# Mutating a helical minibinder against a plasmid stabilization protein

The target, a plasmid stabilization protein from the DPANN group, or possibly one domain of it: MYEIFLQPPAEHFIKNLIKEKQKKILDKIEELSENPQKGHELLGRLKGLRSLRIDTYRVIYKIKSAKLIVYVLSVGNRGNVYSKNIQNP

The starting binder, 92 residues long: MSVEERVAKLQEFLRGVTEAFEEIRREGRAASKERITNLILDVNDNRAYVDEVLRDMRRAGDDDREALRQLRDMKRRAEAMIIRLTEMYDAR

Modelled complex:
Amino acid sequence: MYEIFLQPPAEHFIKNLIKEKQKKILDKIEELSENPQKGHELLGRLKGLRSLRIDTYRVIYKIKSAKLIVYVLSVGNRGNVYSKNIQNP
Amino acid sequence: MSVEERVAKLQEFLRGVTEAFEEIRREGRAASKERITNLILDVNDNRAYVDEVLRDMRRAGDDDREALRQLRDMKRRAEAMIIRLTEMYDAR
């Protein structure tokens, strides 16, 4: 199982949602601990990252297979999830 | 949802991102890096959904040749668009 770390932009976005939406997003993110490849690989300038769609939200994350870690870099509505706060650890 | 319906929805999605791509091309340097990145993400979504249909057809043994041709063409176009958008991003 992979350990999941939410980076500050993802944590901030989720925290500002109503409880119902928070739970839905966090439950889907938690599924990445058992299946980190659930989201699709990104090509081009975002190569090395993955995207998971949840309703109108998009979760951008990176898998560190050697460490068994998933870094959740950003969460947002479609069009803004990659915001300038995405940091690739 | 049938393969035909999925293909039609993906073609409409591809048409929308293509129109956005052409708009960015026309704007040139006025188009922000943020808009370019947003479109890269949308085109990546389209590409991934096309791949999903192709995988589902392979698993089901569905060899509808016209649908396969359309899906492969959509994938190639989406991938080319990602390359072009990346070049535009880097040129800023």

The site consisted mostly of two target loops, His40 to Leu46 and the stretch from Arg78 onward, with Arg53, Arg58 and Ile60 on neighbouring strands. The binder laid its second helix across this surface, while its third met target Leu43 and Arg45. All structures and binding effects described here were computed, and none has been tested by experiment.

## Glutamate in place of Asp45

The modelled interaction got stronger, and this mutant became the incumbent. On the binder's second helix, Asp45 had hydrogen-bonded to target His40 and formed a salt bridge with target Arg58. Glutamate packed against the histidine, kept the bridge and also reached target Arg78, although binder Asp42 lost its own bridge to Arg58. The extra methylene probably placed the charge better among the arginines.

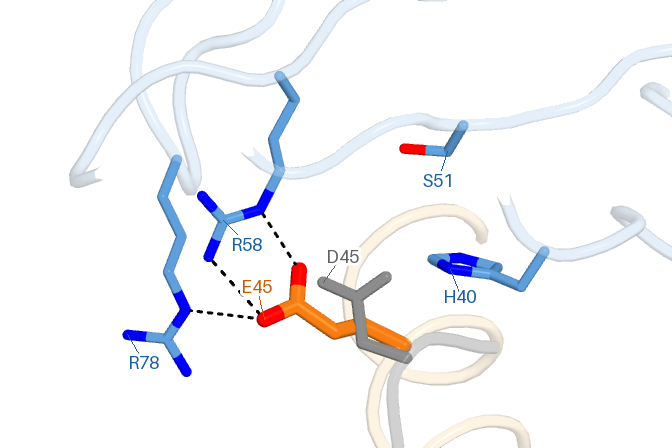
Glutamate (orange) in place of binder Asp45 (gray), with target His40, Ser51, Arg58 and Arg78 in blue. Only one of the repeated predictions is pictured each time, with dashes for its possible hydrogen bonds; the text counts only contacts that most of the models share.

## Glycine in place of Ile82, tryptophan in place of Tyr89

The calculation strongly disfavored this pair of third-helix mutations. Glycine gave up the isoleucine's packing against target Leu43. Tryptophan still lay against target Arg45 but lacked the tyrosine's hydrogen bond, and binder Thr86 lost its bond to that arginine's backbone. Either mutation could have been responsible.

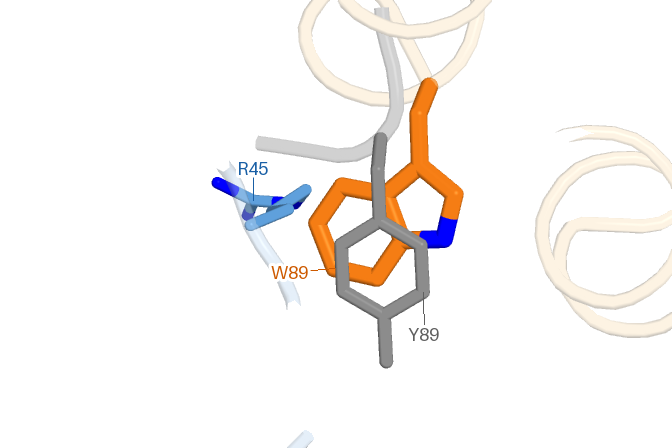
Tryptophan in place of binder Tyr89, beside target Arg45.

## Phenylalanine in place of Asn38, lysine in place of Arg47

The predicted effect was strongly negative, and no reliable bound arrangement emerged. In the incumbent, binder Asn38 touched target Asn80 and hydrogen-bonded to the backbone of target Val81, a bond that a phenyl ring cannot make. Binder Arg47 bonded to the backbone of target Glu41 and rested on target Leu43. This mutant alone could not separate the two effects.

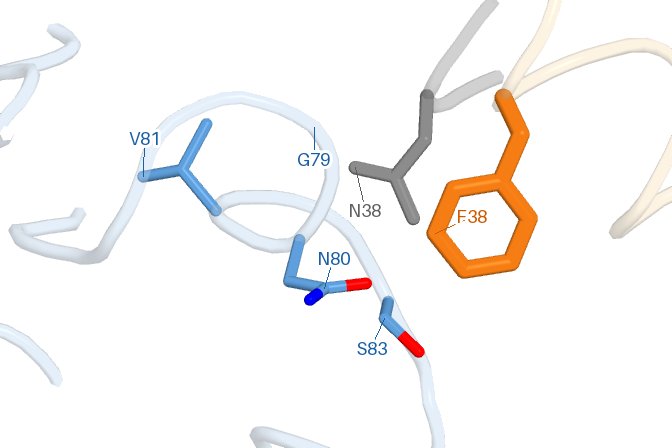
Phenylalanine in place of binder Asn38, near target Gly79, Asn80, Val81 and Ser83.

## Aspartate in place of both Asn38 and Glu45

Modelled binding weakened. Binder Asp38 touched target Gly79 but lost the bond to the Val81 backbone, perhaps because a carboxylate has no hydrogen to donate. Binder Asp45 bridged target Arg53 and Arg58 while losing His40 and Arg78. Since this also undid the earlier gain, the cost of Asp38 itself was unclear.

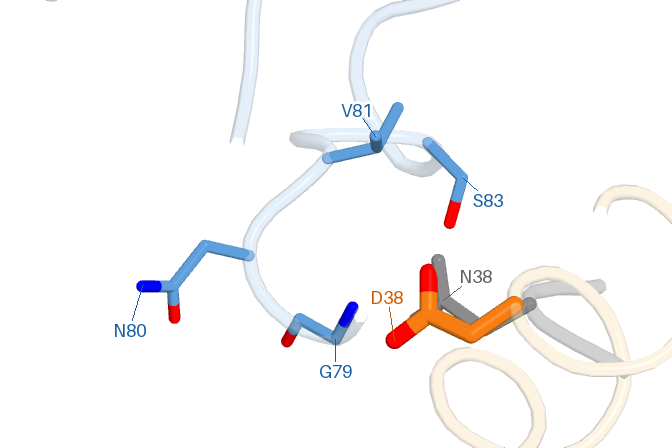
Aspartate in place of binder Asn38, near target Gly79, Asn80, Val81 and Ser83.

## Glutamate in place of Ala48, glutamine in place of Glu79

This mutant was heavily disfavored by the calculation, which could not place it convincingly. Binder Ala48 had sat against target His40, whereas binder Glu79 only grazed target Leu43. A long, charged side chain at the alanine's position seemed the likelier problem, though it was never tried alone.

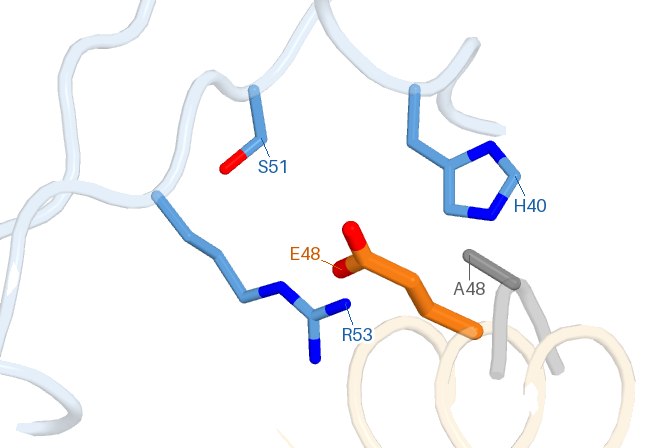
Glutamate in place of binder Ala48, near target His40, Ser51 and Arg53.

## Valine in place of Ala48

The modelled interaction got weaker. Valine still packed on target His40, and a salt bridge even appeared between binder Glu52 and target Arg53, so the contacts did not explain the loss. Possibly the branched side chain suited the helix, or the space beside the histidine, less well.

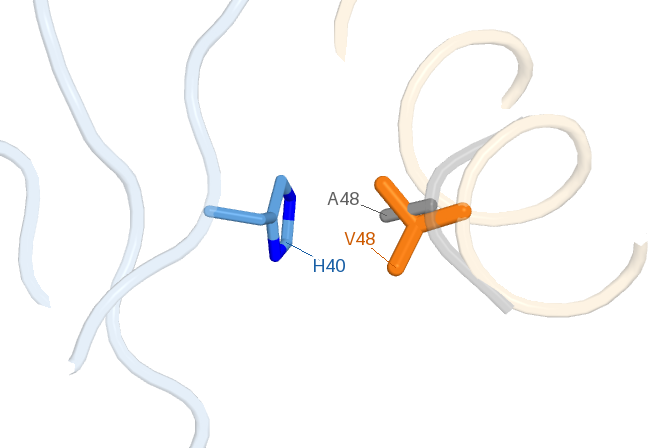
Valine in place of binder Ala48, against target His40.

## Glycine in place of Glu45, asparagine in place of Arg47

Here the predicted effect was severely negative, leaving no trustworthy complex. Glycine removed the carboxylate that paired with target Arg58 and Arg78, and it tends to loosen helices. Asparagine was probably too short to reach the target Glu41 backbone as arginine had.

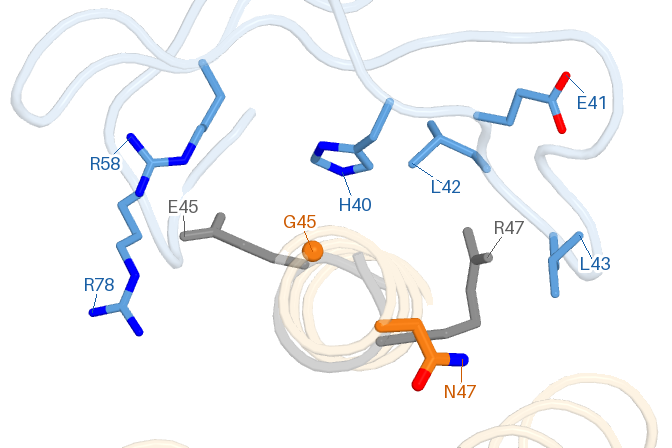
Glycine and asparagine in place of binder Glu45 and Arg47, overlaid on the earlier pose with target His40 to Leu43, Arg58 and Arg78.

## Aspartate in place of Glu45, tyrosine in place of Arg47

The calculation disfavored this combination. Binder Asp45 retained only target Arg58, and Tyr47 packed on target Leu43 without bonding to the Glu41 backbone. Binder Asn38 also lost its hold on target Asn80 and Val81. The return to aspartate may have accounted for much of the decline.

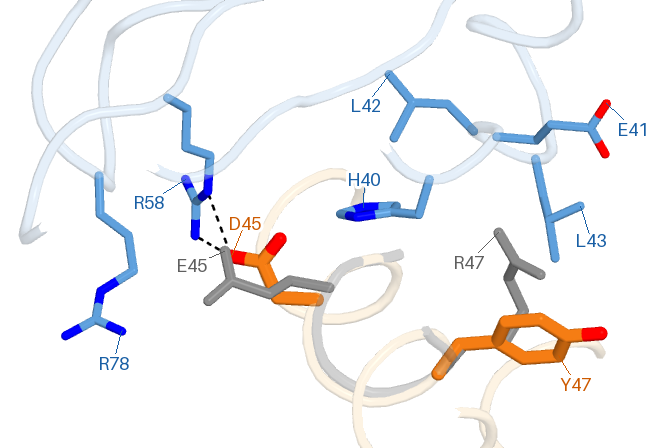
Aspartate and tyrosine in place of binder Glu45 and Arg47, with target His40 to Leu43, Arg58 and Arg78.

## Aspartate in place of Thr37

The predicted effect was positive, and the mutation was carried forward. Early in the binder's second helix, threonine had hydrogen-bonded to target Arg45 and touched target Leu46. Aspartate formed a salt bridge with that arginine and contacted target Ser83, while binder Glu45 picked up target Arg53. Trading a neutral hydrogen bond for a charge pair plausibly drove the gain.

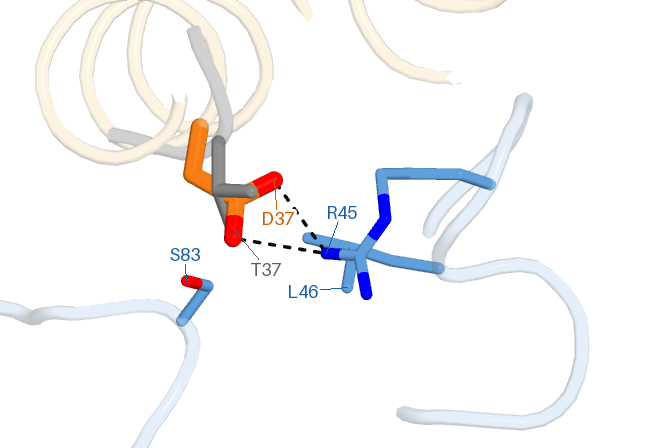
Aspartate in place of binder Thr37, with target Arg45, Leu46 and Ser83.

## Leucine in place of Phe13, serine in place of Thr86

Modelled binding strengthened, making this mutant the incumbent. Binder position 13, in the first helix, made no stable target contact with either residue. Ser86, like the threonine, packed on target Gly44 and Arg45 and bonded to the latter's backbone. Binder Ile40 gained contact with target Leu46, hinting at a subtle resettling, but neither mutation could be credited individually.

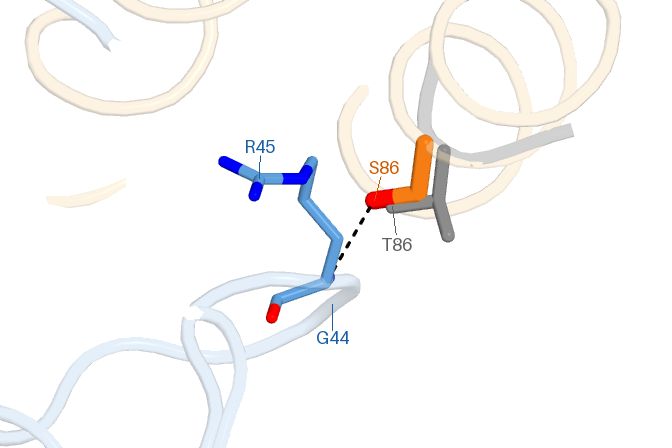
Serine in place of binder Thr86, beside target Gly44 and Arg45.

## Proline in place of Glu45

The calculation strongly disfavored proline and found no dependable binding mode. Binder Glu45 had been packing on target His40 and bridging target Arg53 and Arg58. Proline offered no charge and, lacking a backbone amide hydrogen, probably disrupted the main binding helix too.

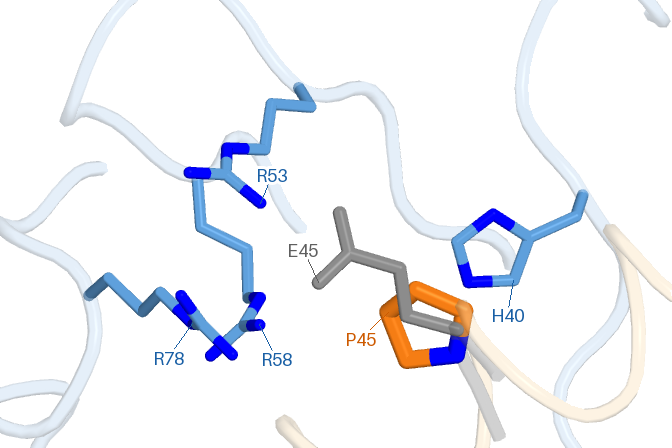
Proline in place of binder Glu45, overlaid on the earlier pose with target His40, Arg53, Arg58 and Arg78.

## Aspartate in place of Glu34, histidine in place of Glu45

The modelled interaction became much weaker. Binder residue 34, on the second helix, traded packing on target Tyr82 for contacts with Ser83 and Lys84. Binder His45 hydrogen-bonded to target Ser51 and Arg58, but the salt bridges vanished, and binder Asn38 lost target Gly79 and Val81. Hydrogen bonds appeared a poor substitute for charge here, though the second mutation clouded that reading.

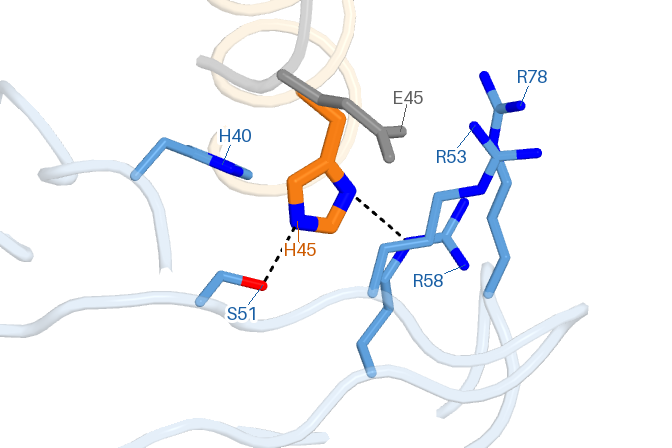
Histidine in place of binder Glu45, among target His40, Ser51, Arg53, Arg58 and Arg78.

## Isoleucine in place of Asn44

This single mutation had a large negative predicted effect, with no convincing complex. Midway along the binder's second helix, Asn44 had packed on target Leu42 and hydrogen-bonded to the Leu43 backbone. Despite those hydrophobic neighbours, the spot seemed to need a polar group to satisfy the loop's main chain.

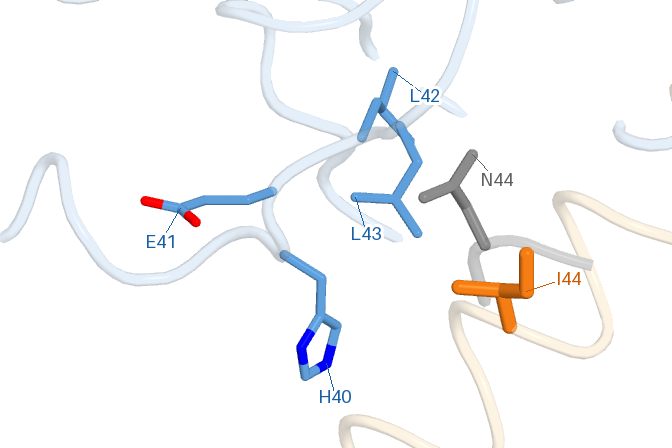
Isoleucine in place of binder Asn44, beside target His40, Glu41, Leu42 and Leu43.

## Asparagine in place of Leu41

Modelled binding fell sharply, and the binder could not be positioned reliably. Its Leu41 had nestled among target Leu42, Leu46, Ile60, Val81 and Arg58. An amide in this largely nonpolar hollow would probably shed water without finding good partners.

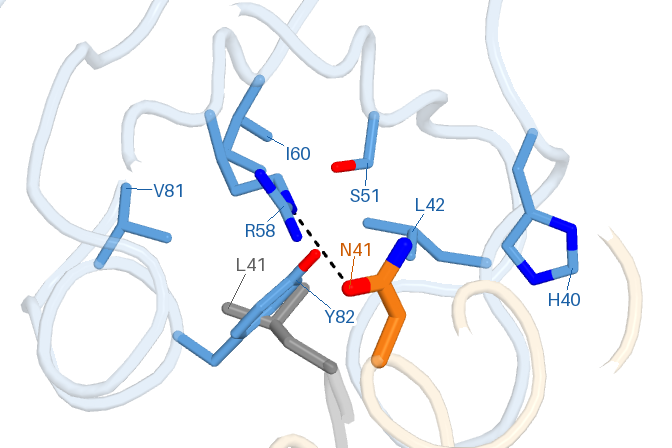
Asparagine in place of binder Leu41, with target residues including Leu42, Arg58, Ile60 and Val81.

## Phenylalanine in place of Leu41, glutamine in place of Glu45

The pair was strongly disfavored by the calculation, again without a credible bound structure. Phenylalanine was hydrophobic but perhaps too bulky for the hollow that leucine filled. Glutamine kept glutamate's length without the charge for target Arg53 and Arg58. Either might have sufficed.

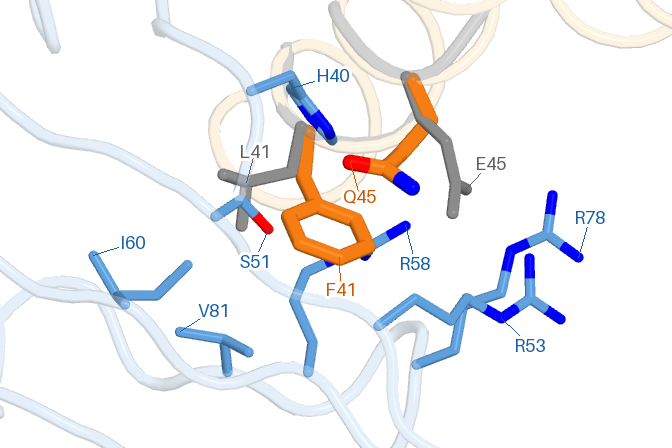
Phenylalanine and glutamine in place of binder Leu41 and Glu45, overlaid on the earlier pose with target residues including His40, Arg53, Arg58, Ile60 and Val81.

## Histidine in place of Gly16, aspartate in place of Glu34

The modelled interaction got stronger, and both mutations were kept. Binder Asp34 retained packing on target Tyr82 and added hydrogen bonds to the side chain and backbone of target Ser83, while binder Asn38 gained a bond to the target Gly79 backbone. Position 16 had no lasting target contact, but replacing glycine may have steadied the first helix, so the credit remained unassigned. The result did suggest that His45 had caused the earlier decline alongside Asp34.

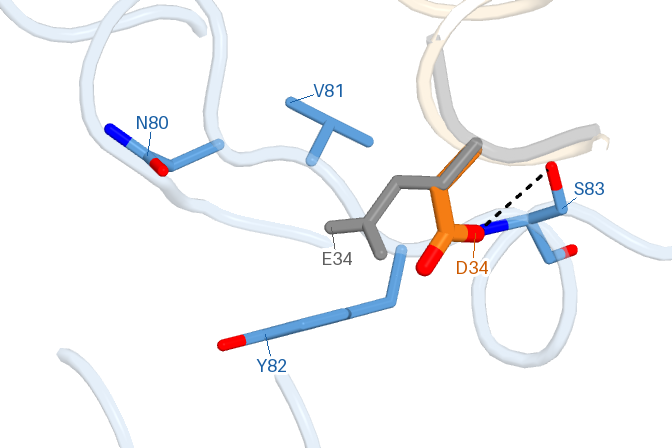
Aspartate in place of binder Glu34, near target Asn80, Val81, Tyr82 and Ser83.

## Lysine in place of Arg47

Predicted binding was essentially unchanged, so the incumbent stayed. Lysine kept the packing on target Leu43 but dropped the bond to the target Glu41 backbone, which therefore looked dispensable. In hindsight, Phe38 was the likelier cause of the loss when it was paired with this lysine.

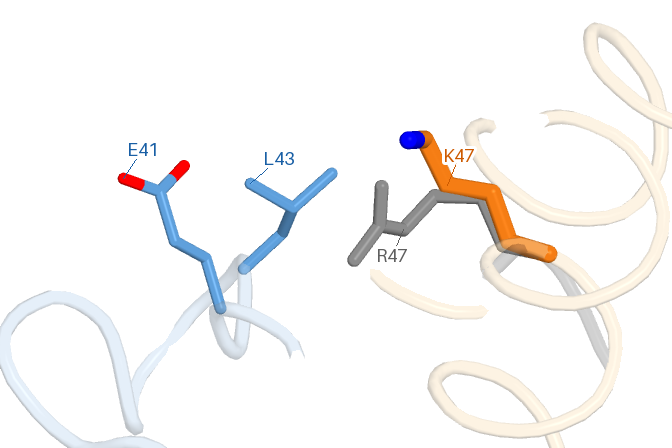
Lysine in place of binder Arg47, beside target Glu41 and Leu43.

## What this target wants from a binder

The best design carried Leu13, His16, Asp34, Asp37, Glu45 and Ser86. It had a confidently modelled interface and far stronger predicted binding than the starting design.

Its sequence: MSVEERVAKLQELLRHVTEAFEEIRREGRAASKDRIDNLILDVNENRAYVDEVLRDMRRAGDDDREALRQLRDMKRRAEAMIIRLSEMYDAR

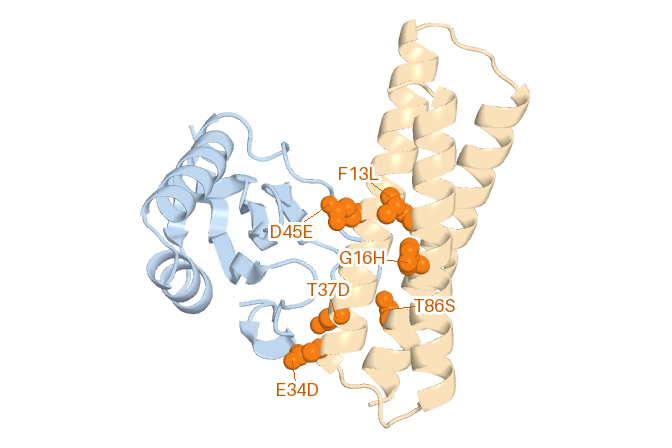
The final complex, with the target pale blue, the binder pale orange and side chains that differ from the start as orange spheres.

The predictions favored a helix with a hydrophobic anchor flanked by acids. Binder Leu41 filled the hollow at target Leu42, Leu46, Ile60 and Val81, while binder Asp37 paired with target Arg45, and binder Glu45 with target Arg53 and Arg58. Position 45 appeared to need both glutamate's charge and its reach.

The calculations also favored polar groups facing the target's loop backbones: binder Asn44 and, on evidence from paired mutations, Asn38 and Asp34. Alanine was preferred at binder position 48, whereas position 47 accepted arginine or lysine. On the third helix, Ile82, Ser86 and Tyr89 covered target Leu43 to Arg45, though none was tested alone.

By these predictions, the things to avoid are a polar residue at binder position 41, a hydrophobic one at 44 or probably 38, added bulk at 48, and anything that removes the charge or breaks the helix at 45.